Interviewer: A lone tryptophan stands out in this site of strands and loops, on a DUF2188 domain-containing protein from an unclassified Phenylobacterium. The binder is an antibody Fv, numbered sequentially along each chain.

The target is: MADYALFSRGQIWTLHCSLGWVRGYSTRTDALEAMTLALKGDPSAAAARLLLQDETGLVTSPPPHAFLQPG

The starting design is: VH: EVQLVQSGAEVKKPGESLKISCKASGYSFDYYYIGWVRQMPGKGLEWMGIIYPSSSVTRYSPSFQGQVTISADKSISTAYLQWSSLKASDTAMYYCARKLFYSPYYDYWGQGTLVTVSS VL: DIQMTQSPSSLSASVGDRVTITCQASQDIIIYLNWYQQKPGKAPKLLIYDADNLHTGVPSRFSGSGSGTDFTLTISSLQPEDIATYYCQQDGLDPPWTFGQGTKVEIK

Modelled complex:
Amino acid sequence: MADYALFSRGQIWTLHCSLGWVRGYSTRTDALEAMTLALKGDPSAAAARLLLQDETGLVTSPPPHAFLQPG
Amino acid sequence: EVQLVQSGAEVKKPGESLKISCKASGYSFDYYYIGWVRQMPGKGLEWMGIIYPSSSVTRYSPSFQGQVTISADKSISTAYLQWSSLKASDTAMYYCARKLFYSPYYDYWGQGTLVTVSS
Amino acid sequence: DIQMTQSPSSLSASVGDRVTITCQASQDIIIYLNWYQQKPGKAPKLLIYDADNLHTGVPSRFSGSGSGTDFTLTISSLQPEDIATYYCQQDGLDPPWTFGQGTKVEIK
Repeated sequence: MADYALFSRGQIWTLHCSLGWVRGYSTRTDALEAMTLALKGDPSAAAARLLLQDETGLVTSPPPHAFLQPG
Repeated sequence: EVQLVQSGAEVKKPGESLKISCKASGYSFDYYYIGWVRQMPGKGLEWMGIIYPSSSVTRYSPSFQGQVTISADKSISTAYLQWSSLKASDTAMYYCARKLFYSPYYDYWGQGTLVTVSS
Repeated sequence: DIQMTQSPSSLSASVGDRVTITCQASQDIIIYLNWYQQKPGKAPKLLIYDADNLHTGVPSRFSGSGSGTDFTLTISSLQPEDIATYYCQQDGLDPPWTFGQGTKVEIK
């Protein structure tokens, strides 16, 4: 079971996975797309815990199903 | 208050096994890595590896992969570092430290466990 | 693996002096560099994270700067209690999150 966190660090967006990796993206949109792809490939995605910083610095914890919907 | 309390100093001979512990208290063990750091006598800090106790996933420095085992028992909030066969070169201070999985740093450290391996 | 090289290996300075320690990464680590202080016989203690963010409770005489491969820890006015070894650590995208070799700071 993987948890994900997304934060702006040093003018890039870092996607942290509790499986022990971090990836950097130039935009928040690209980081969210990468997270969404990781969730879609994870059989336990419904149990994932998300901590997402927005462009203003506010951190929210939306449920994973918000990212697993079609479209 | 957050504490990481490590098991006591060890004096061992080459070839013996050893398992040292790091007991966490004062916080939820969830969401934190426990990492292990080696410091050989008179030397600097060396990153050994981490465990995420919620999933038991481990990551090791290449220098320590296959040399030690990192494990945890979530039910007693304890992480472990283990050798199957100690060498004299394993003589060092060993620290555990916690790190929120999305945080850039280790915020609390154990007091250290001195391991001495000599014939 | 990313190699971290600190300079100098040791230094002696007087109380009140400005002290500068540098750390160089073998590849670009953006701002993902932390500074730790270790006093003799004690566990390390975080001073600065992500190059220039002062950790809670750390005196304001400590500051950090840099990005890319070159980073600096500065003590604006050295105090007797600052006798310690200082380590940089890269905390980049993937482990291992390697430490520099350390810089020992002593009072003249």

What kind of evidence do we have?

Designer: Every structure and binding outcome here is computed, not measured.

Interviewer: What does VH S55I do to predicted affinity?

Designer: Nothing meaningful. Ser55 in CDR-H2 grazes the target's Met1, and isoleucine packs against it. VH Asp30 gains a salt bridge to target Arg49, while VH Tyr31 loses its hydrogen bond there. The starting design remains the parent.

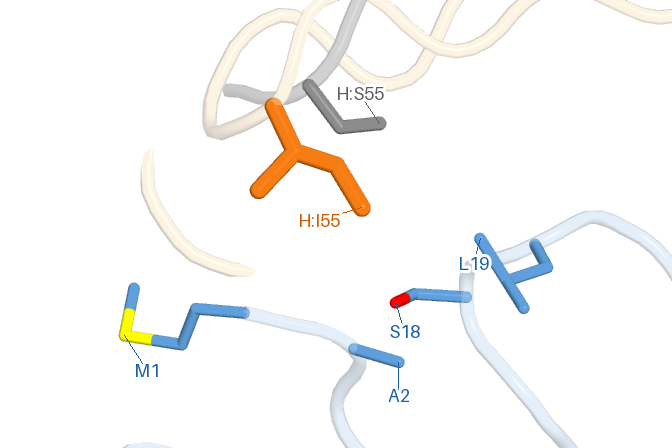
VH S55I near target Met1, Ser18 and Leu19, with the old side chain gray, the new one orange and the target's residues blue. These views use one predicted model apiece and draw its polar contacts as dashes; some don't hold up in repeat predictions, and the text doesn't count them.

Interviewer: Might VL G92R be expected to bind more poorly?

Designer: No, binding should be similar. Neither glycine nor arginine makes steady target contact from this CDR-L3 position, so the added charge apparently finds no partner. The parent stays.

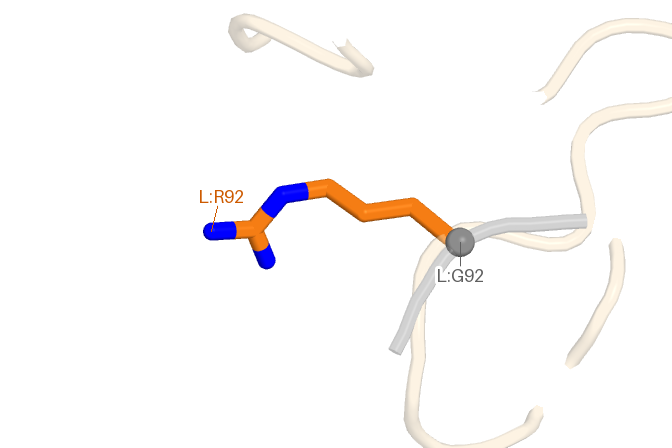
VL G92R, with no target residue close enough to draw.

Interviewer: Is the predicted effect of VL D91V positive, negative or null?

Designer: Positive, and this mutant becomes the parent. Aspartate and valine both only brush target Arg9, so direct contact doesn't explain it. Removing a charge may settle CDR-L3. Elsewhere, VH Asp30 pairs with target Arg49 and VH Tyr31 packs on Leu51, though VL Leu93 stops packing on Val22.

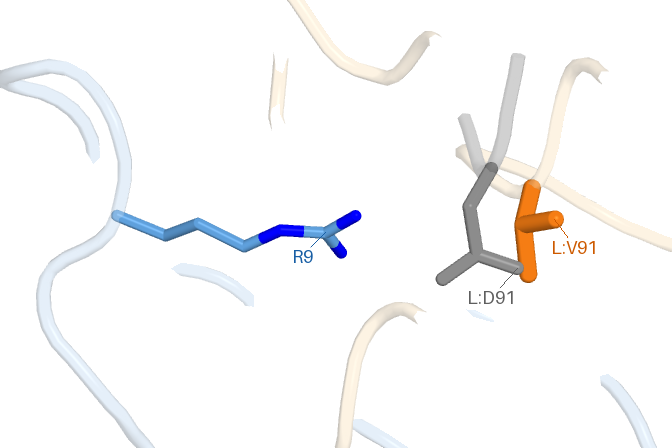
VL D91V beside target Arg9.

Interviewer: How would binding shift with VH Y102I?

Designer: It would likely weaken sharply. Tyr102 in CDR-H3 lies against Ala5, Phe7, His16 and Leu51 on the target's strands. With isoleucine, no reliable pose emerges. A short, branched side chain probably cannot cover that patch.

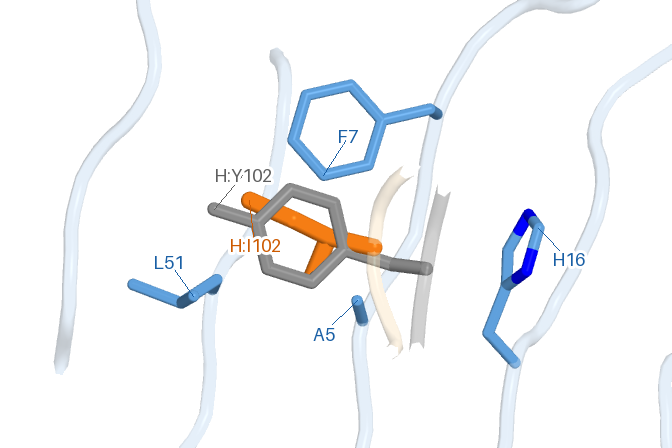
VH Y102I with target Ala5, Phe7, His16 and Leu51.

Interviewer: Is predicted binding worse or better with VH F101P?

Designer: Far worse. Phe101, also in CDR-H3, nestles against the target from Asp3 to Ala5 and from His16 to Ser18. Proline removes the aromatic ring and constrains the backbone, and either could explain why the mutant has no dependable placement.

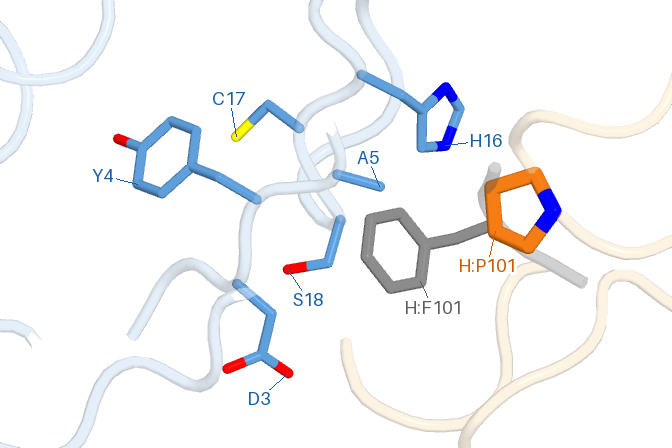
VH F101P with target Asp3, Ala5, His16 and Ser18.

Interviewer: Does VH Y102H + VL D50N compromise binding relative to the parent?

Designer: Yes, the prediction is worse. Histidine is smaller and more polar than tyrosine, and asparagine lacks the charge behind the salt bridge from Asp50 in CDR-L2 to target Arg9. The pose is uncertain, and I can't divide the blame.

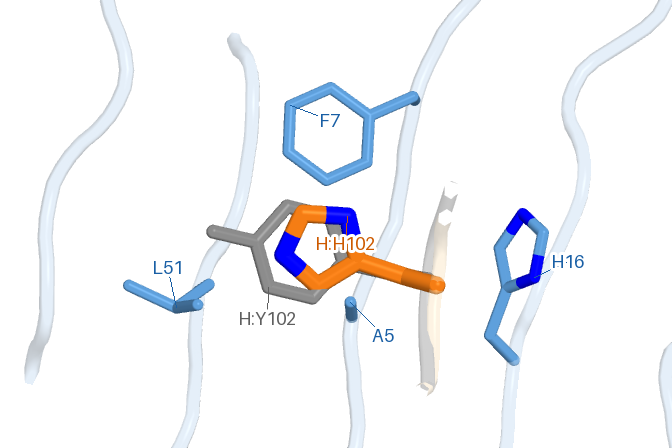
VH Y102H with target Ala5, Phe7, His16 and Leu51.

Interviewer: What does VH R59Y + VH F101S do to affinity?

Designer: It lowers predicted affinity greatly, leaving no trustworthy pose. In the parent, Arg59 in CDR-H2 hydrogen-bonds to the backbone of target Leu19 and Gly20. Tyrosine may not reproduce that, and serine is too small to replace the Phe101 ring. Either could be responsible.

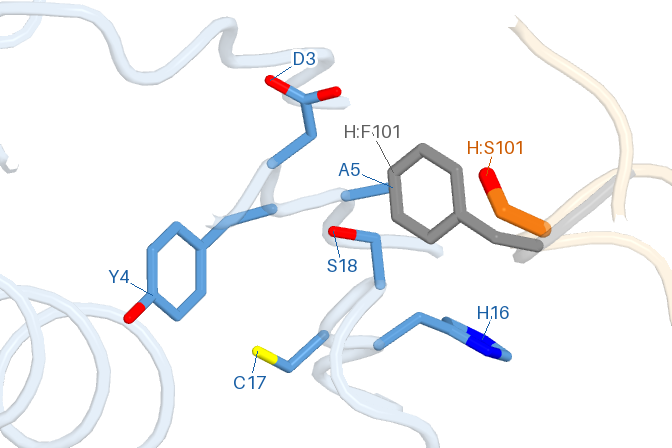
VH F101S laid onto the parent's pose, with target Asp3, Ala5, His16 and Ser18.

Interviewer: Might VH Y102M be expected to bind more poorly?

Designer: Yes, much more poorly, and its placement is unresolved. Methionine is hydrophobic and longer than isoleucine, yet fails to replace tyrosine. The patch around target Phe7 seems to need a broad, flat ring.

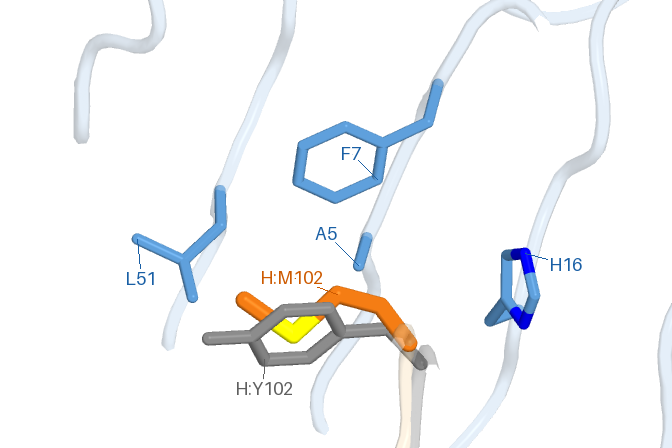
VH Y102M with target Ala5, Phe7, His16 and Leu51.

Interviewer: Is the effect of VH F101M positive, negative or null?

Designer: Negative, by the prediction. Methionine keeps the packing on target Ala5 and His16 through Ser18, and adds a backbone hydrogen bond to His16, but lets go of Asp3 and Tyr4. VH Tyr33 also loses its hold on Ser18 and Gly20. A flexible chain seems only a partial substitute for the ring.

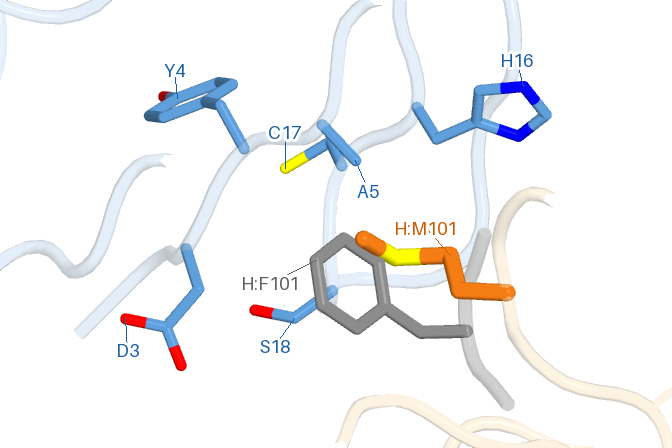
VH F101M with target Asp3, Tyr4, Ala5 and His16.

Interviewer: How would binding shift with VH S55G?

Designer: It would probably strengthen a great deal, making this the new parent. Serine's packing on target Met1 gives way to a hydrogen bond between the backbones. Glycine may allow a close approach that serine and isoleucine both hinder. VL Trp97 also comes to rest on target Gly20, while VH Ser54 loses a hydrogen bond to Arg49.

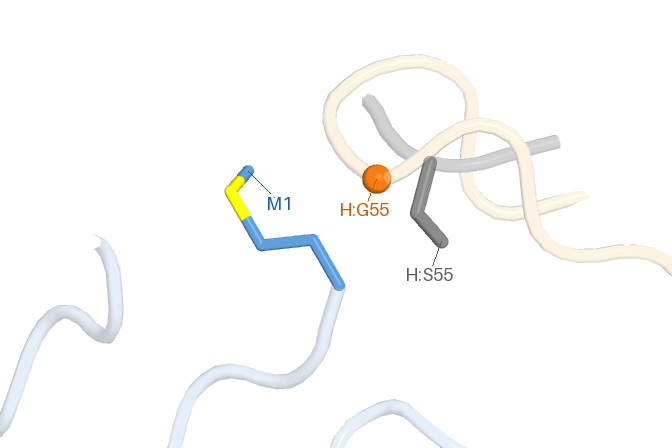
VH S55G beside target Met1.

Interviewer: Is binding worse or better with VH D30E + VL L93T?

Designer: Much worse, as modelled. Glutamate in CDR-H1 keeps the salt bridge to target Arg49. Threonine in CDR-L3 keeps the backbone bond to Val22 and adds one to Arg23. Those contacts don't explain the drop. VH Gly55 does lose its bond to Met1, but I can't pin that on either mutation.

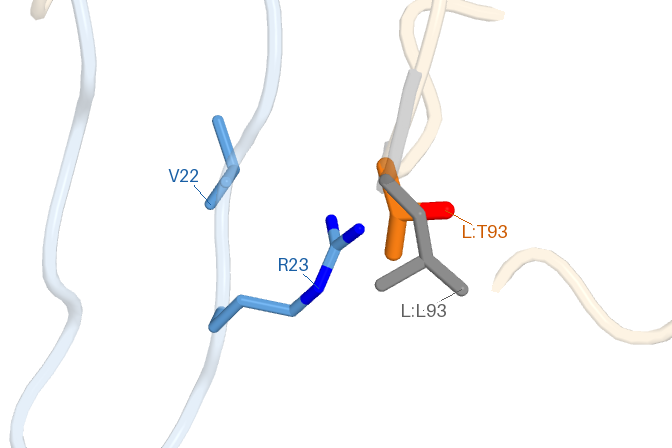
VL L93T with target Val22 and Arg23.

Interviewer: Does VH Y33P compromise binding?

Designer: Yes, it is predicted to. Tyr33 in CDR-H1 packs on target Ser18 and hydrogen-bonds to the backbone of Cys17, Ser18 and Gly20. Proline has neither the reach nor the hydroxyl, and makes no lasting contact. The pose shifts, separating VH Asp30 from Arg49 and breaking the hydrogen bond from VH Tyr52 to Asp3.

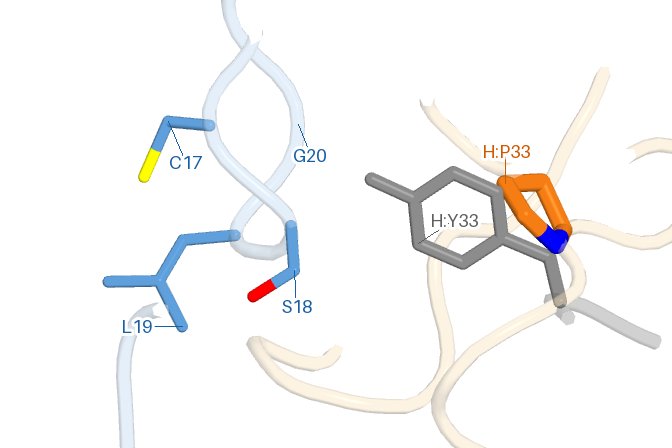
VH Y33P with target Cys17, Ser18, Leu19 and Gly20.

Interviewer: What does VH Y52W do to predicted affinity?

Designer: It lowers it steeply. Tyr52 in CDR-H2 hydrogen-bonds to target Asp3 and packs on Asp3 and Ser18. Tryptophan retains only Ser18, and the bonds from VH Tyr33 to Ser18 and VH Gly55 to Met1 disappear. The bulkier ring, lacking a hydroxyl, probably fits this corner poorly.

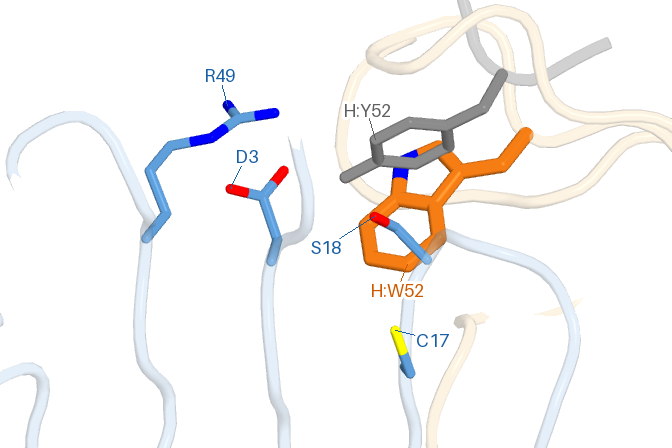
VH Y52W with target Asp3, Ser18 and Arg49.

Interviewer: Might VH Y102I be expected to bind more poorly than the parent that now carries Gly55?

Designer: Yes, far poorer binding is expected again. This time there is a pose to inspect. Isoleucine touches only target Phe7, abandoning Ala5, His16 and Leu51, and VH Gly55 loses its bond to Met1. That supports the idea that tyrosine's breadth matters.

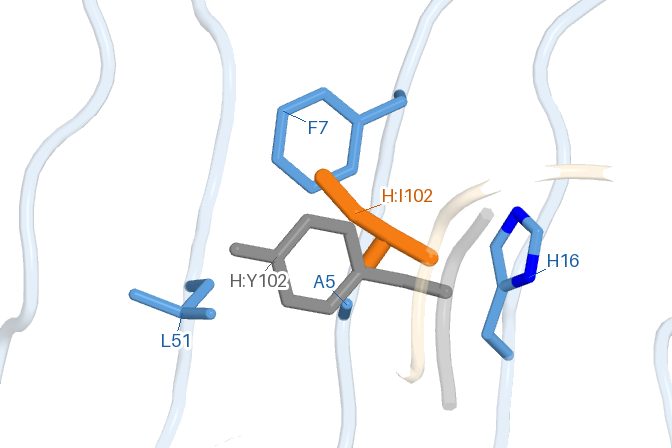
VH Y102I with target Ala5, Phe7, His16 and Leu51.

Interviewer: Is the effect of VH G55S + VL V91N positive, negative or null?

Designer: The computed effect is negative. Serine gives up the backbone bond to target Met1 and merely skims it, consistent with the earlier gain from glycine. Neither valine nor asparagine at VL 91 holds the target, so that mutation's share is unclear.

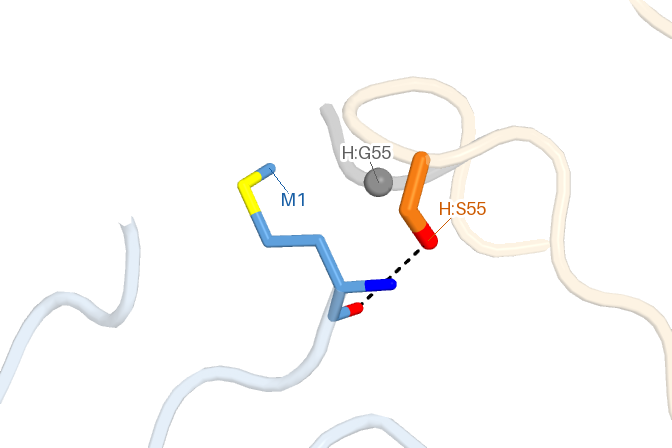
VH G55S beside target Met1.

Interviewer: How would binding shift with VL I31G + VL D50Y?

Designer: It would probably strengthen, and both mutations pass into the parent. Tyr50 trades the salt bridge for packing on target Arg9, and an aromatic face suits arginine's flat charged group. In CDR-L1, Ile31 has no steady contact, while glycine just reaches Arg9. VL Ile30 gains a backbone hydrogen bond to Arg9, and VL Tyr32 bonds to His16 and packs on Val22. Glycine may make room for the tyrosine, but their contributions aren't separated.

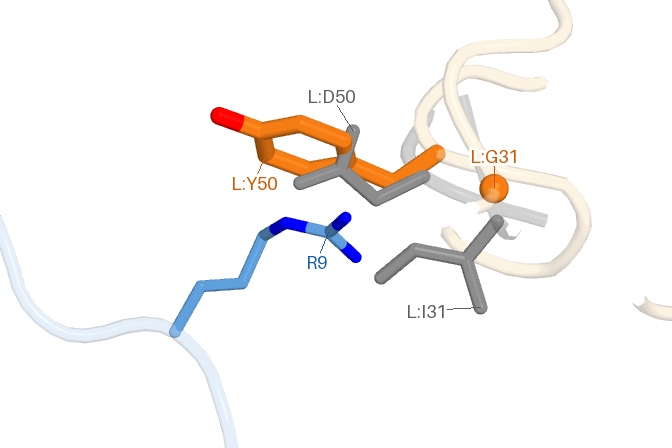
VL I31G + VL D50Y around target Arg9.

Interviewer: Is predicted binding worse or better with VH I34M + VL Y50D?

Designer: Far worse. The restored aspartate hardly touches target Arg9 and forms no salt bridge. The bonds from VL Ile30 to Arg9, VL Tyr32 to His16 and VH Gly55 to Met1 all go. Losing tyrosine is a plausible cause. Neither residue at VH 34 contacts the target steadily, but methionine could disturb CDR-H1 indirectly.

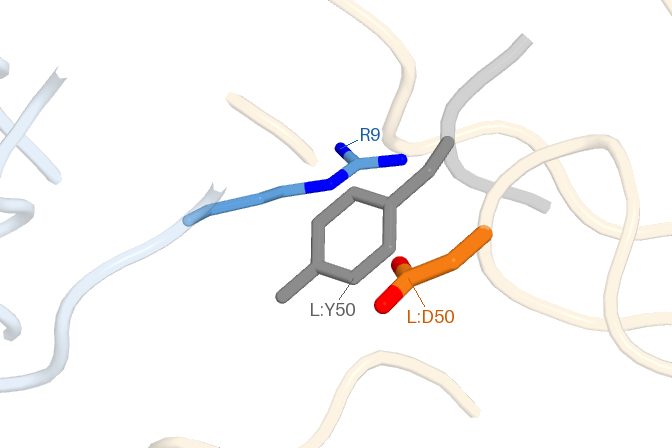
VL Y50D beside target Arg9.

Interviewer: Does VL W97S compromise binding?

Designer: Yes, severely in the prediction. Trp97 in CDR-L3 lies on target Gly20, and serine loses that contact. Glycine leaves the target's backbone exposed, which probably suits a large, flat ring. Tryptophan may also brace the neighboring loops.

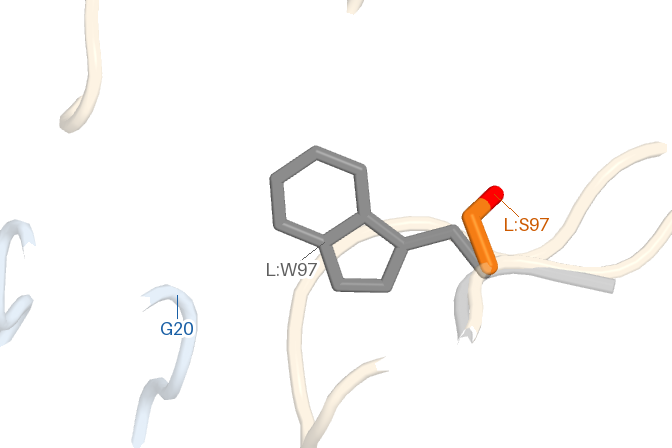
VL W97S beside target Gly20.

Interviewer: Which design comes out best overall?

Designer: The one carrying VH S55G + VL I31G + VL D50Y + VL D91V. It is predicted to bind far better than the start, with a confidently modelled interface.

Its sequence is: VH: EVQLVQSGAEVKKPGESLKISCKASGYSFDYYYIGWVRQMPGKGLEWMGIIYPSGSVTRYSPSFQGQVTISADKSISTAYLQWSSLKASDTAMYYCARKLFYSPYYDYWGQGTLVTVSS VL: DIQMTQSPSSLSASVGDRVTITCQASQDIIGYLNWYQQKPGKAPKLLIYYADNLHTGVPSRFSGSGSGTDFTLTISSLQPEDIATYYCQQVGLDPPWTFGQGTKVEIK

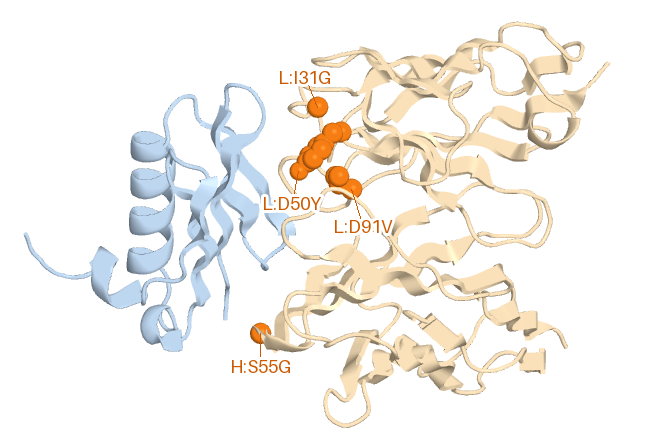
The whole final complex, with the target pale blue, the binder pale orange and side chains that differ from the start as orange spheres.

Interviewer: So what does this target want from a binder?

Designer: The predictions favor an aromatic center, with VH Phe101 between target Asp3 and Ser18, and VH Tyr102 across Ala5, Phe7, His16 and Leu51. Around it, they favor tyrosines that both pack and hydrogen-bond, VH Tyr33 at the target's Ser18 loop and VH Tyr52 at Asp3, along with VL Trp97 over Gly20.

At the edges, they favor glycine at VH 55 for backbone contact with target Met1, valine over aspartate at VL 91, and VL Tyr50 together with Gly31 beside Arg9. The best design also keeps VH Asp30 paired with target Arg49 and VL Leu93 bonded to the Val22 backbone.

They argue against replacing the central rings with aliphatic side chains, putting proline at VH 33 or 101, enlarging VH Tyr52 to tryptophan or shrinking VL Trp97 to serine.